# Fitting a nanobody to a helix and strand of ribonuclease Z

A surface that mixes acidic and oily side chains poses an awkward problem: a binder has to cover the oily parts without burying a charge that has no partner. The site here, on ribonuclease Z from Flavobacteriales (possibly a single domain of it), is such a surface, with an acid-rich helix lying beside an N-terminal strand.

Target sequence: MDSIKYFNPKTSSELNQLLEKLLVNDFNFNIIINLDNLNDISFLTKIYNLLDLLKKNKKSLVVVSSHLIDKQVNVVPTLSEAYDIIELEEIERDLLS

Starting nanobody: QVKLEESGGGSVQAGGSLRLSCAASGHGFEIVGSGWFRQVPGKEREGVARILRASGRTWYADSVRDRFTISQDNAKNTVYLQMNSLKLEDTAIYYCTLKRFIIEEPGEPQRVWGQGTQVTVSS

The predicted pose of the binder on its target:
Amino acid sequence: MDSIKYFNPKTSSELNQLLEKLLVNDFNFNIIINLDNLNDISFLTKIYNLLDLLKKNKKSLVVVSSHLIDKQVNVVPTLSEAYDIIELEEIERDLLS
Amino acid sequence: QVKLEESGGGSVQAGGSLRLSCAASGHGFEIVGSGWFRQVPGKEREGVARILRASGRTWYADSVRDRFTISQDNAKNTVYLQMNSLKLEDTAIYYCTLKRFIIEEPGEPQRVWGQGTQVTVSS
């Protein structure tokens, strides 16, 4: 499945609303969340929970940010790199299945 | 709108080399990956090589591995296919293709195709 959804929350309130919605839904798509305009890292726990959920459903999560550094979630500085990571992970999943 | 301009095709004797080029023009998009497909008349189009924009990671069909090299010049939005040690069975119409997203409305990348260029290998 090649479905990818891109989200670019502009405020911490929008990010919180987005994460609450995503954490309670069934997924059939990969997710890119752009956090480049936000400096708030208080939502990392919810992002980790979303990552675990997507991995369980054989989907990818990538964060776009030029400021955030993280060891658990893939963070890349550009949108093109985020799409690249998703493609690489989809290929790897196809080879292992 | 994206326009793809392919060049470098033609006729060559078996064992020879050709280099295909494909330049993407337009604005409002970003390329995420590029590649080459080929089609022999009467057969389905088949993948030859592809390259990811950001990482530069490449993939090749088994029939062309170690003979063909895909590369890119991202400053020029151009992708290349160096074809060495050409064989009769490499004769086909070669199509440049790319996937891109719209910068103002990112989402699922969409594929764009070139017009095709003929490569003919003779003995």

Every structure and outcome below is a computed prediction, and none comes from a laboratory measurement. Residues are numbered sequentially along each chain, not by an antibody scheme. Mutations are always in the nanobody, and each mutant is built on the running best and compared with it.

1. What do R50→N and F101→L do together? R50, in CDR2, forms a salt bridge with target E87, while F101, in CDR3, rests on target L79 and Y83. The result is a predicted loss, with no reliably placed complex. Removing a charge pair and shrinking a hydrophobic contact could each be responsible.

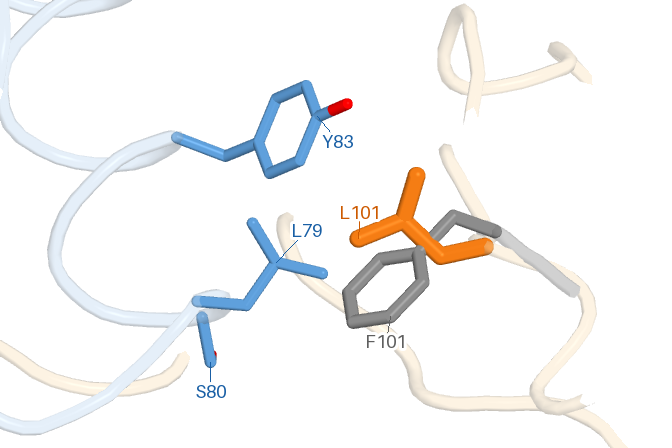
F101→L beside target L79, S80 and Y83, with the old side chain in gray, the new one in orange and target residues in blue. Throughout, dashed lines are the polar contacts of just the one model drawn; the discussion ignores those that don't recur across predictions.

2. How does the design take R57→F with G107→A? R57 in CDR2 lies against target L88, and the backbone of G107 in CDR3 hydrogen-bonds to target Y83. This mutant is a poorer predicted binder. Its position on the target is uncertain, though one possibility is that the loop needs a backbone shape that glycine adopts easily.

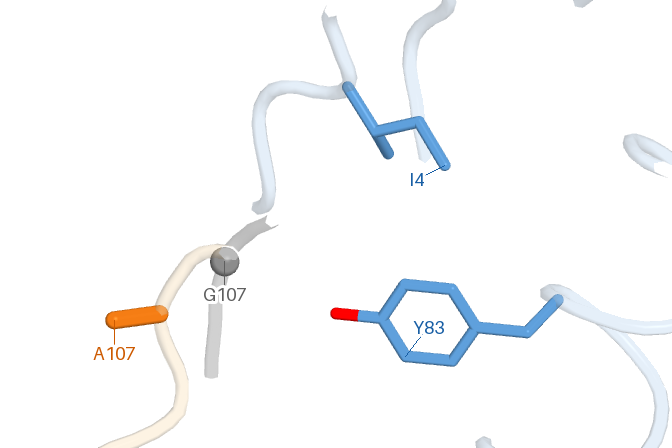
G107→A near target I4 and Y83, with the mutant laid onto the earlier design's pose.

3. What about R57→D and E108→A? R57 touches target L88; E108 in CDR3 contacts target D2 and S3 and hydrogen-bonds to the backbone of S3 and I4. Again there is a predicted loss, and no trustworthy pose. Alanine has no side-chain group for those bonds, and aspartate may be unwelcome near an acidic helix.

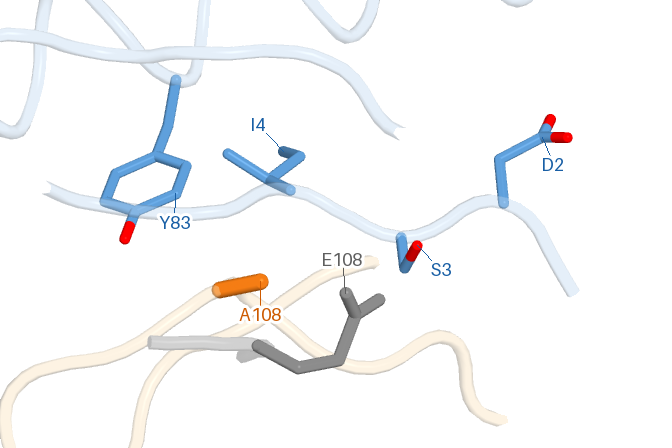
E108→A with target D2, S3, I4 and Y83.

4. Where do A54→L, K99→R and P106→D lead? A54 in CDR2 sits against target E81 and D84. In CDR3, K99 has no steady contact and P106 leans on target Y6 and L79. They lead to a poorer predicted binder whose placement is unresolved. Leucine might crowd the helix, but the three effects cannot be separated.

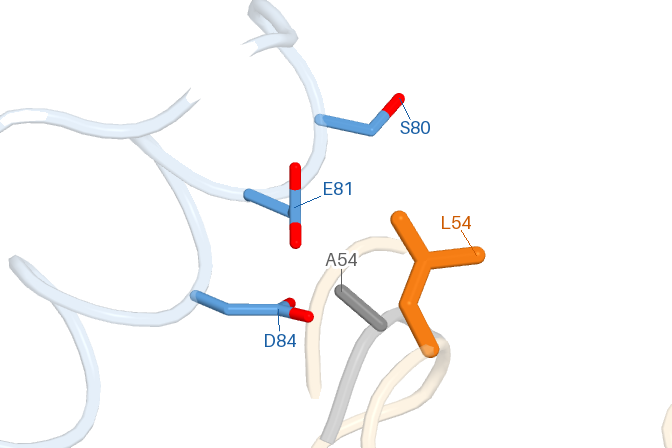
A54→L among target S80, E81 and D84.

5. What follows from L52→G and P109→V? L52 in CDR2 spans target D84, E87 and L88, and P109 in CDR3 meets target Y83. A predicted loss follows, without a dependable model of the complex. Glycine probably leaves a gap over the helix, while replacing proline may loosen CDR3.

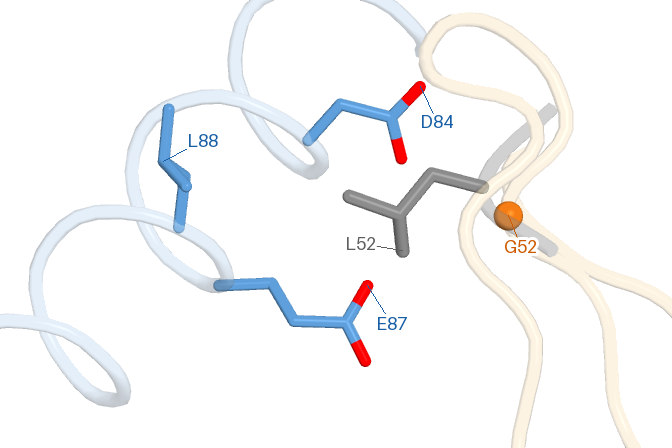
L52→G facing target D84, E87 and L88.

6. How do A54→G and G107→P fare? A54 touches target E81 and D84, and G107 makes its backbone bond to target Y83. The pair gives a poorer predicted binder with no settled pose. Proline restricts the backbone and lacks an amide hydrogen, so this fits a preference for glycine at 107, although neither mutant there isolates it.

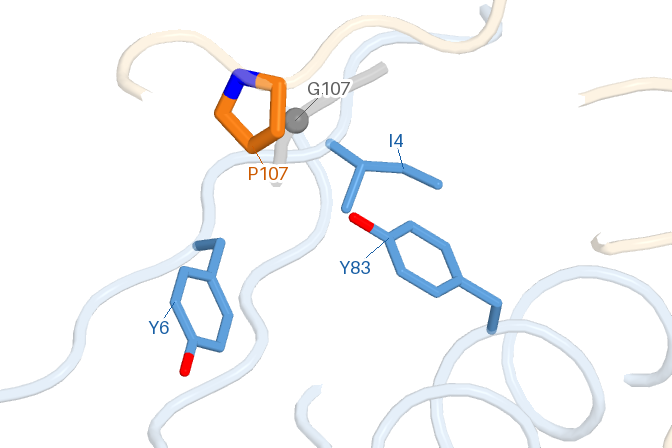
G107→P near target I4, Y6 and Y83, with the mutant laid onto the earlier design's pose.

7. What happens with S55→F and R57→N? S55 in CDR2 hydrogen-bonds to target D84 through both backbone and side chain, and R57 lies on target L88. The outcome is a large predicted gain. F55 keeps the backbone bond and spreads over target E81, D84 and I85, while N57 still touches L88. Binder A54 now reaches target S80 and trades packing on D84 for a backbone bond to it. Broader coverage of the helix may help, but either mutation could drive the gain. This mutant becomes the running best.

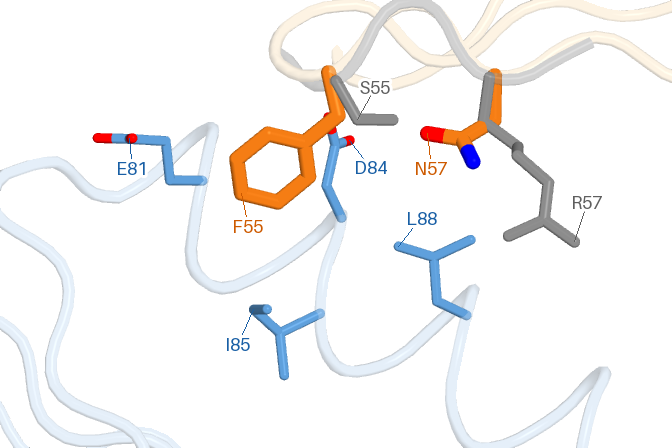
S55→F and R57→N along target E81, D84, I85 and L88.

8. What comes of A54→K, P106→R and E108→Y? A54 nestles against target S80 and E81 and bonds to D84. P106 touches target Y6 and L79, and E108 meets target S3 and bonds to the backbone of I4. The predicted loss is large, and the nanobody can no longer be placed with confidence. All three replacements are bulkier, so crowding is plausible.

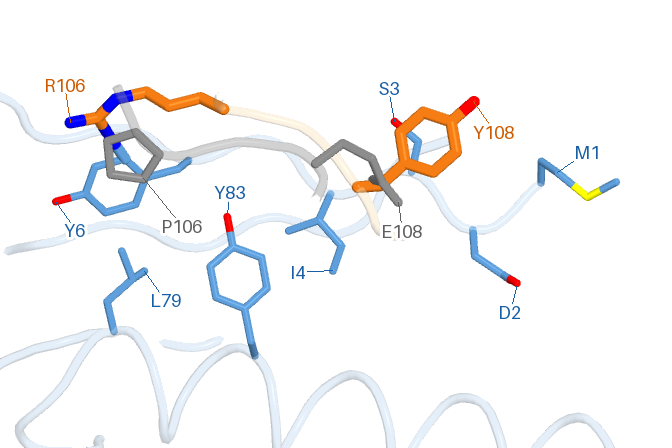
E108→Y and P106→R with target M1, D2, S3, I4, Y6, L79 and Y83.

9. How do L52→G and F55→S combine? L52 covers target D84, E87 and L88, while F55 covers E81, D84 and I85 and bonds to D84. This is a much poorer predicted binder, with an uncertain pose. Both mutants carrying G52 have now lost, which suggests that the leucine matters, though it is never removed alone.

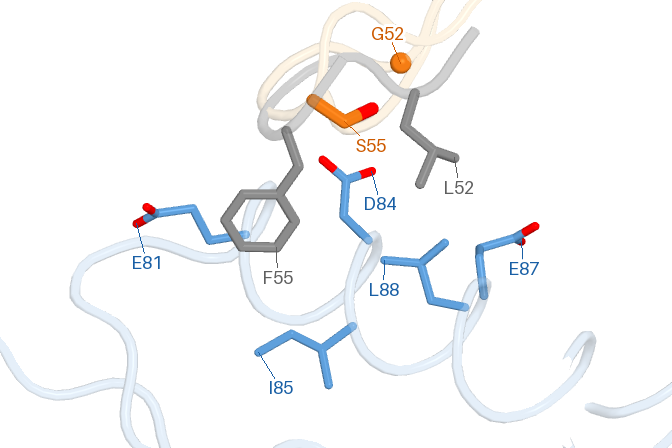
F55→S and L52→G opposite target E81, D84, I85, E87 and L88.

10. What is the effect of R50→K, R53→F and F55→W, all in CDR2? R50 pairs with target E87, R53 only grazes D84, and F55 lies across E81, D84 and I85. The effect is a large predicted loss. K50 keeps the salt bridge, F53 remains marginal, and W55 keeps the backbone bond while covering target D84, I85 and L88. Binder E30 picks up target L79 and S80, but P106 leaves Y6 and L79, and G107 loses its bond to Y83. The larger rings may tilt the nanobody at CDR3's expense.

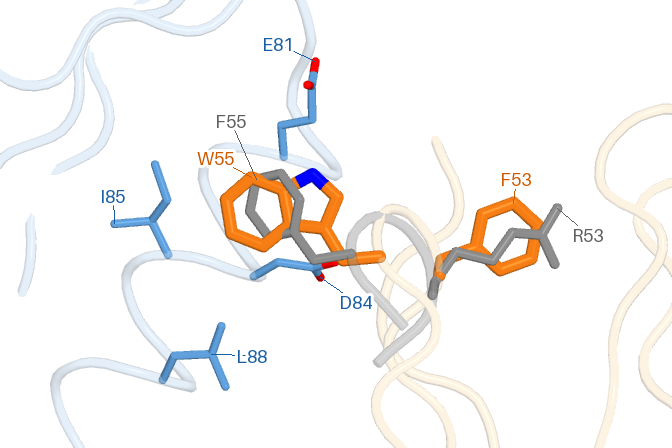
F55→W and R53→F beside target E81, D84, I85 and L88.

11. What do F55→S and F101→I bring? F55 rests on target E81, D84 and I85, and F101 on target L79 and Y83. They make a much poorer predicted binder. S55 bonds to D84 through backbone and side chain, I101 keeps the same neighbors, and binder R50 and A54 add contacts with target I91 and D84, respectively. Those contacts do not explain so large a drop, though losing both rings may thin the packing.

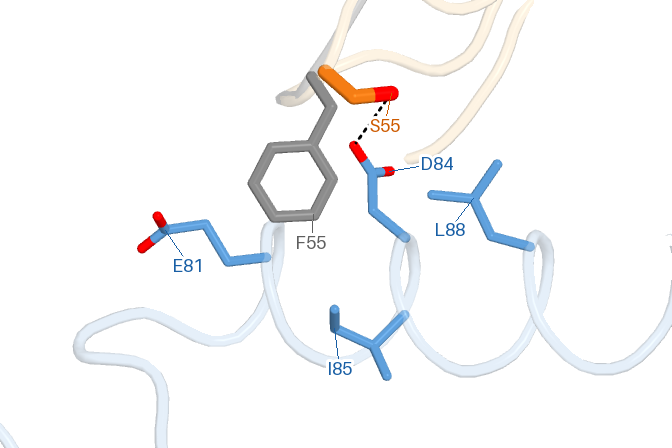
F55→S, one of this mutant's two changes, against target E81, D84, I85 and L88.

12. How does the design respond to G33→K, F55→S and P106→D? G33 in CDR1 has no steady contact, F55 covers target E81, D84 and I85, and P106 touches target Y6 and L79. There is a predicted gain, and the pose shifts. K33 lies against target Y83, hydrogen-bonds to it and forms a salt bridge with E87. D106 meets target F7 and bonds to the backbone of N8, while S55 bonds to D84. Binder E30 engages target L79 and S80, whereas R50 loses E87 and W59 leaves L88 and I91. The new polar anchors probably outweigh those losses. Since S55 and D106 also appear in losing mutants, their value seems to depend on context. All three mutations enter the running best.

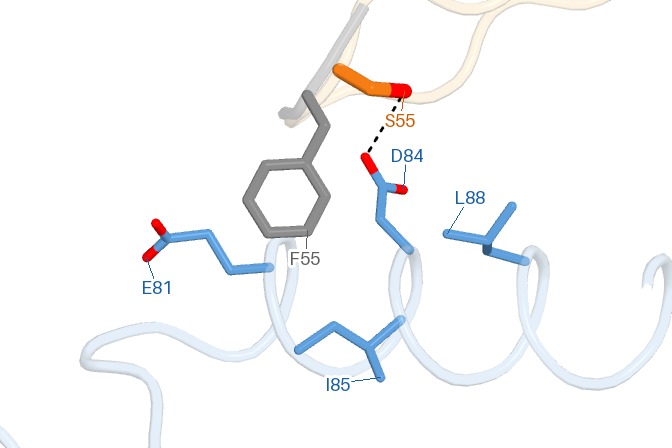
F55→S, one of this mutant's three changes, near target E81, D84, I85 and L88.

13. What about V32→I, L52→I and D106→Y? V32 in CDR1 sits on target S80 and Y83, L52 on D84 and E87, and D106 touches F7 and bonds to the N8 backbone. A large predicted loss results, leaving no credible pose. Tyrosine removes the carboxylate that suits a backbone amide, and the isoleucines may fit the helix poorly.

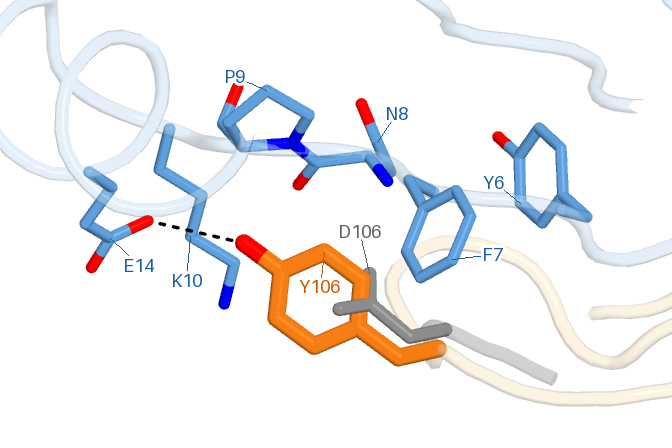
D106→Y with target Y6, F7, N8, P9, K10 and E14.

14. How do E104→Y and D106→E play out in CDR3? E104 holds target K10 by a salt bridge and a backbone hydrogen bond, and D106 engages target F7 and N8. The mutant is a poorer predicted binder. Y104 finds no steady partner, although E106 keeps the N8 bond and touches F7 and N8. Binder P109 gains target Y83, but I103 loses its backbone bonds to Y6 and N8, and F101 leaves I32. Losing the charge pair or lengthening residue 106 may peel the loop off the strand.

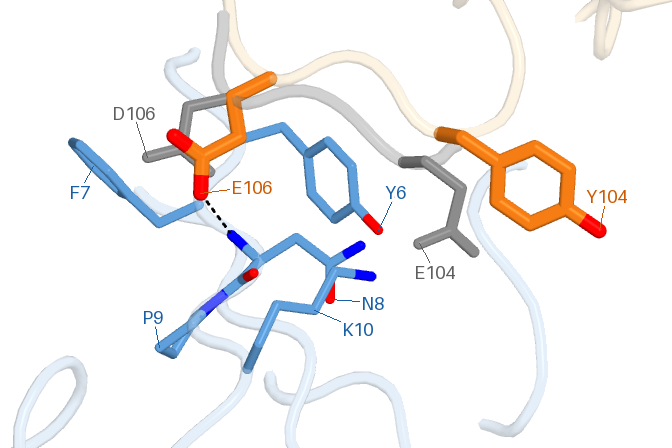
D106→E and E104→Y along target Y6, F7, N8, P9 and K10.

15. What follows from I31→H, D106→E and P109→N? I31 in CDR1 just brushes target S80, D106 meets F7 and N8, and P109 rests on target I4. The predicted loss is large, and the docking is unclear. Glutamate may be too long at 106, or the loop may miss proline's rigidity.

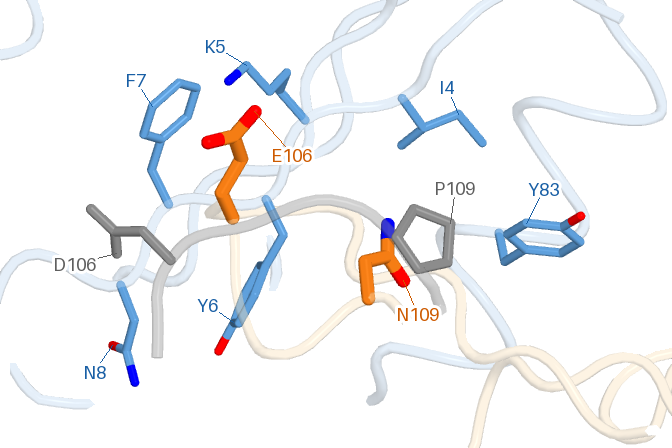
D106→E and P109→N near target I4, K5, Y6, F7, N8 and Y83, with the mutant laid onto the earlier design's pose.

16. What do K99→L and R111→E do in CDR3? K99 makes only glancing contact with target Y83, and R111 has no steady partner. Together they give a better predicted binder. L99 settles onto Y83, while E111 stays clear of the target. Binder F101 gains target I4, both K33 and F101 stop packing against Y83, and E30 stops packing against S80. Leucine plausibly suits the tyrosine ring better than lysine, though an indirect effect of E111 cannot be excluded. Both mutations join the running best.

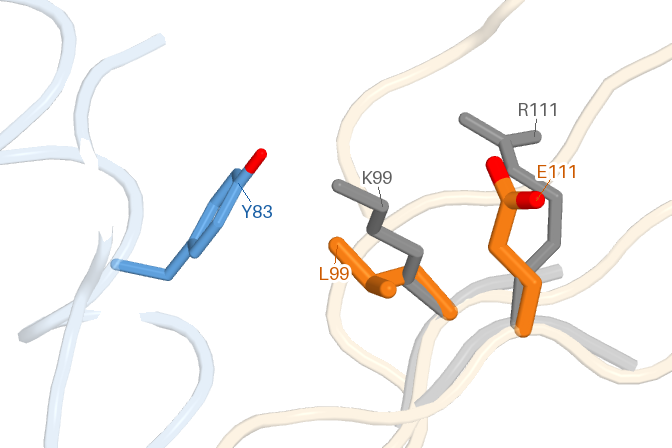
K99→L and R111→E, shown with target Y83.

Mutant 16 is the best design overall, a large predicted gain over the start, with a confidently modelled interface. It carries G33→K, R57→N, K99→L, P106→D and R111→E, and position 55 is back to serine.

Final nanobody: QVKLEESGGGSVQAGGSLRLSCAASGHGFEIVKSGWFRQVPGKEREGVARILRASGNTWYADSVRDRFTISQDNAKNTVYLQMNSLKLEDTAIYYCTLLRFIIEEDGEPQEVWGQGTQVTVSS

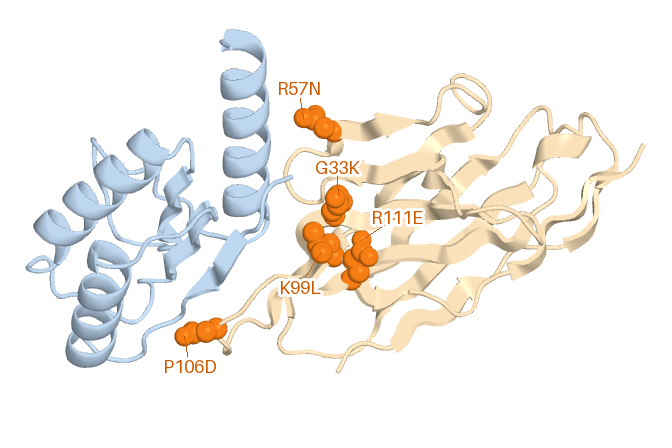
The whole final complex, with the target in pale blue, the nanobody in pale orange and side chains that differ from the start as orange spheres.

So what does this target want? Along the helix, the predictions favor compact hydrophobic side chains paired with well-placed polar ones. Binder V32 and L99 cover target Y83, with K33 hydrogen-bonding to it, and L52 lies over D84 and E87. Binder R50, which pairs with target E87 again in the final model, supplies a positive charge. Position 55 offers its backbone to target D84, with serine or phenylalanine depending on context, while a small A54 fits against S80 and E81 and binder E30 bonds to L79 and S80.

Along the strand, the predictions favor an aromatic F101 against target I4, Y6, I32 and L79, and backbone hydrogen bonds from binder I103 and G107. Acidic CDR3 residues complete the fit: E104 pairs with target K10, E108 with K5, and the short D106 bonds to the N8 backbone.

The changes to avoid, as far as these combined mutations can show, are glycine at 52, bulk at 54, a smaller side chain at 101, loss of the acid at 104 or 108, a longer side chain than aspartate at 106, and replacement of G107 or P109.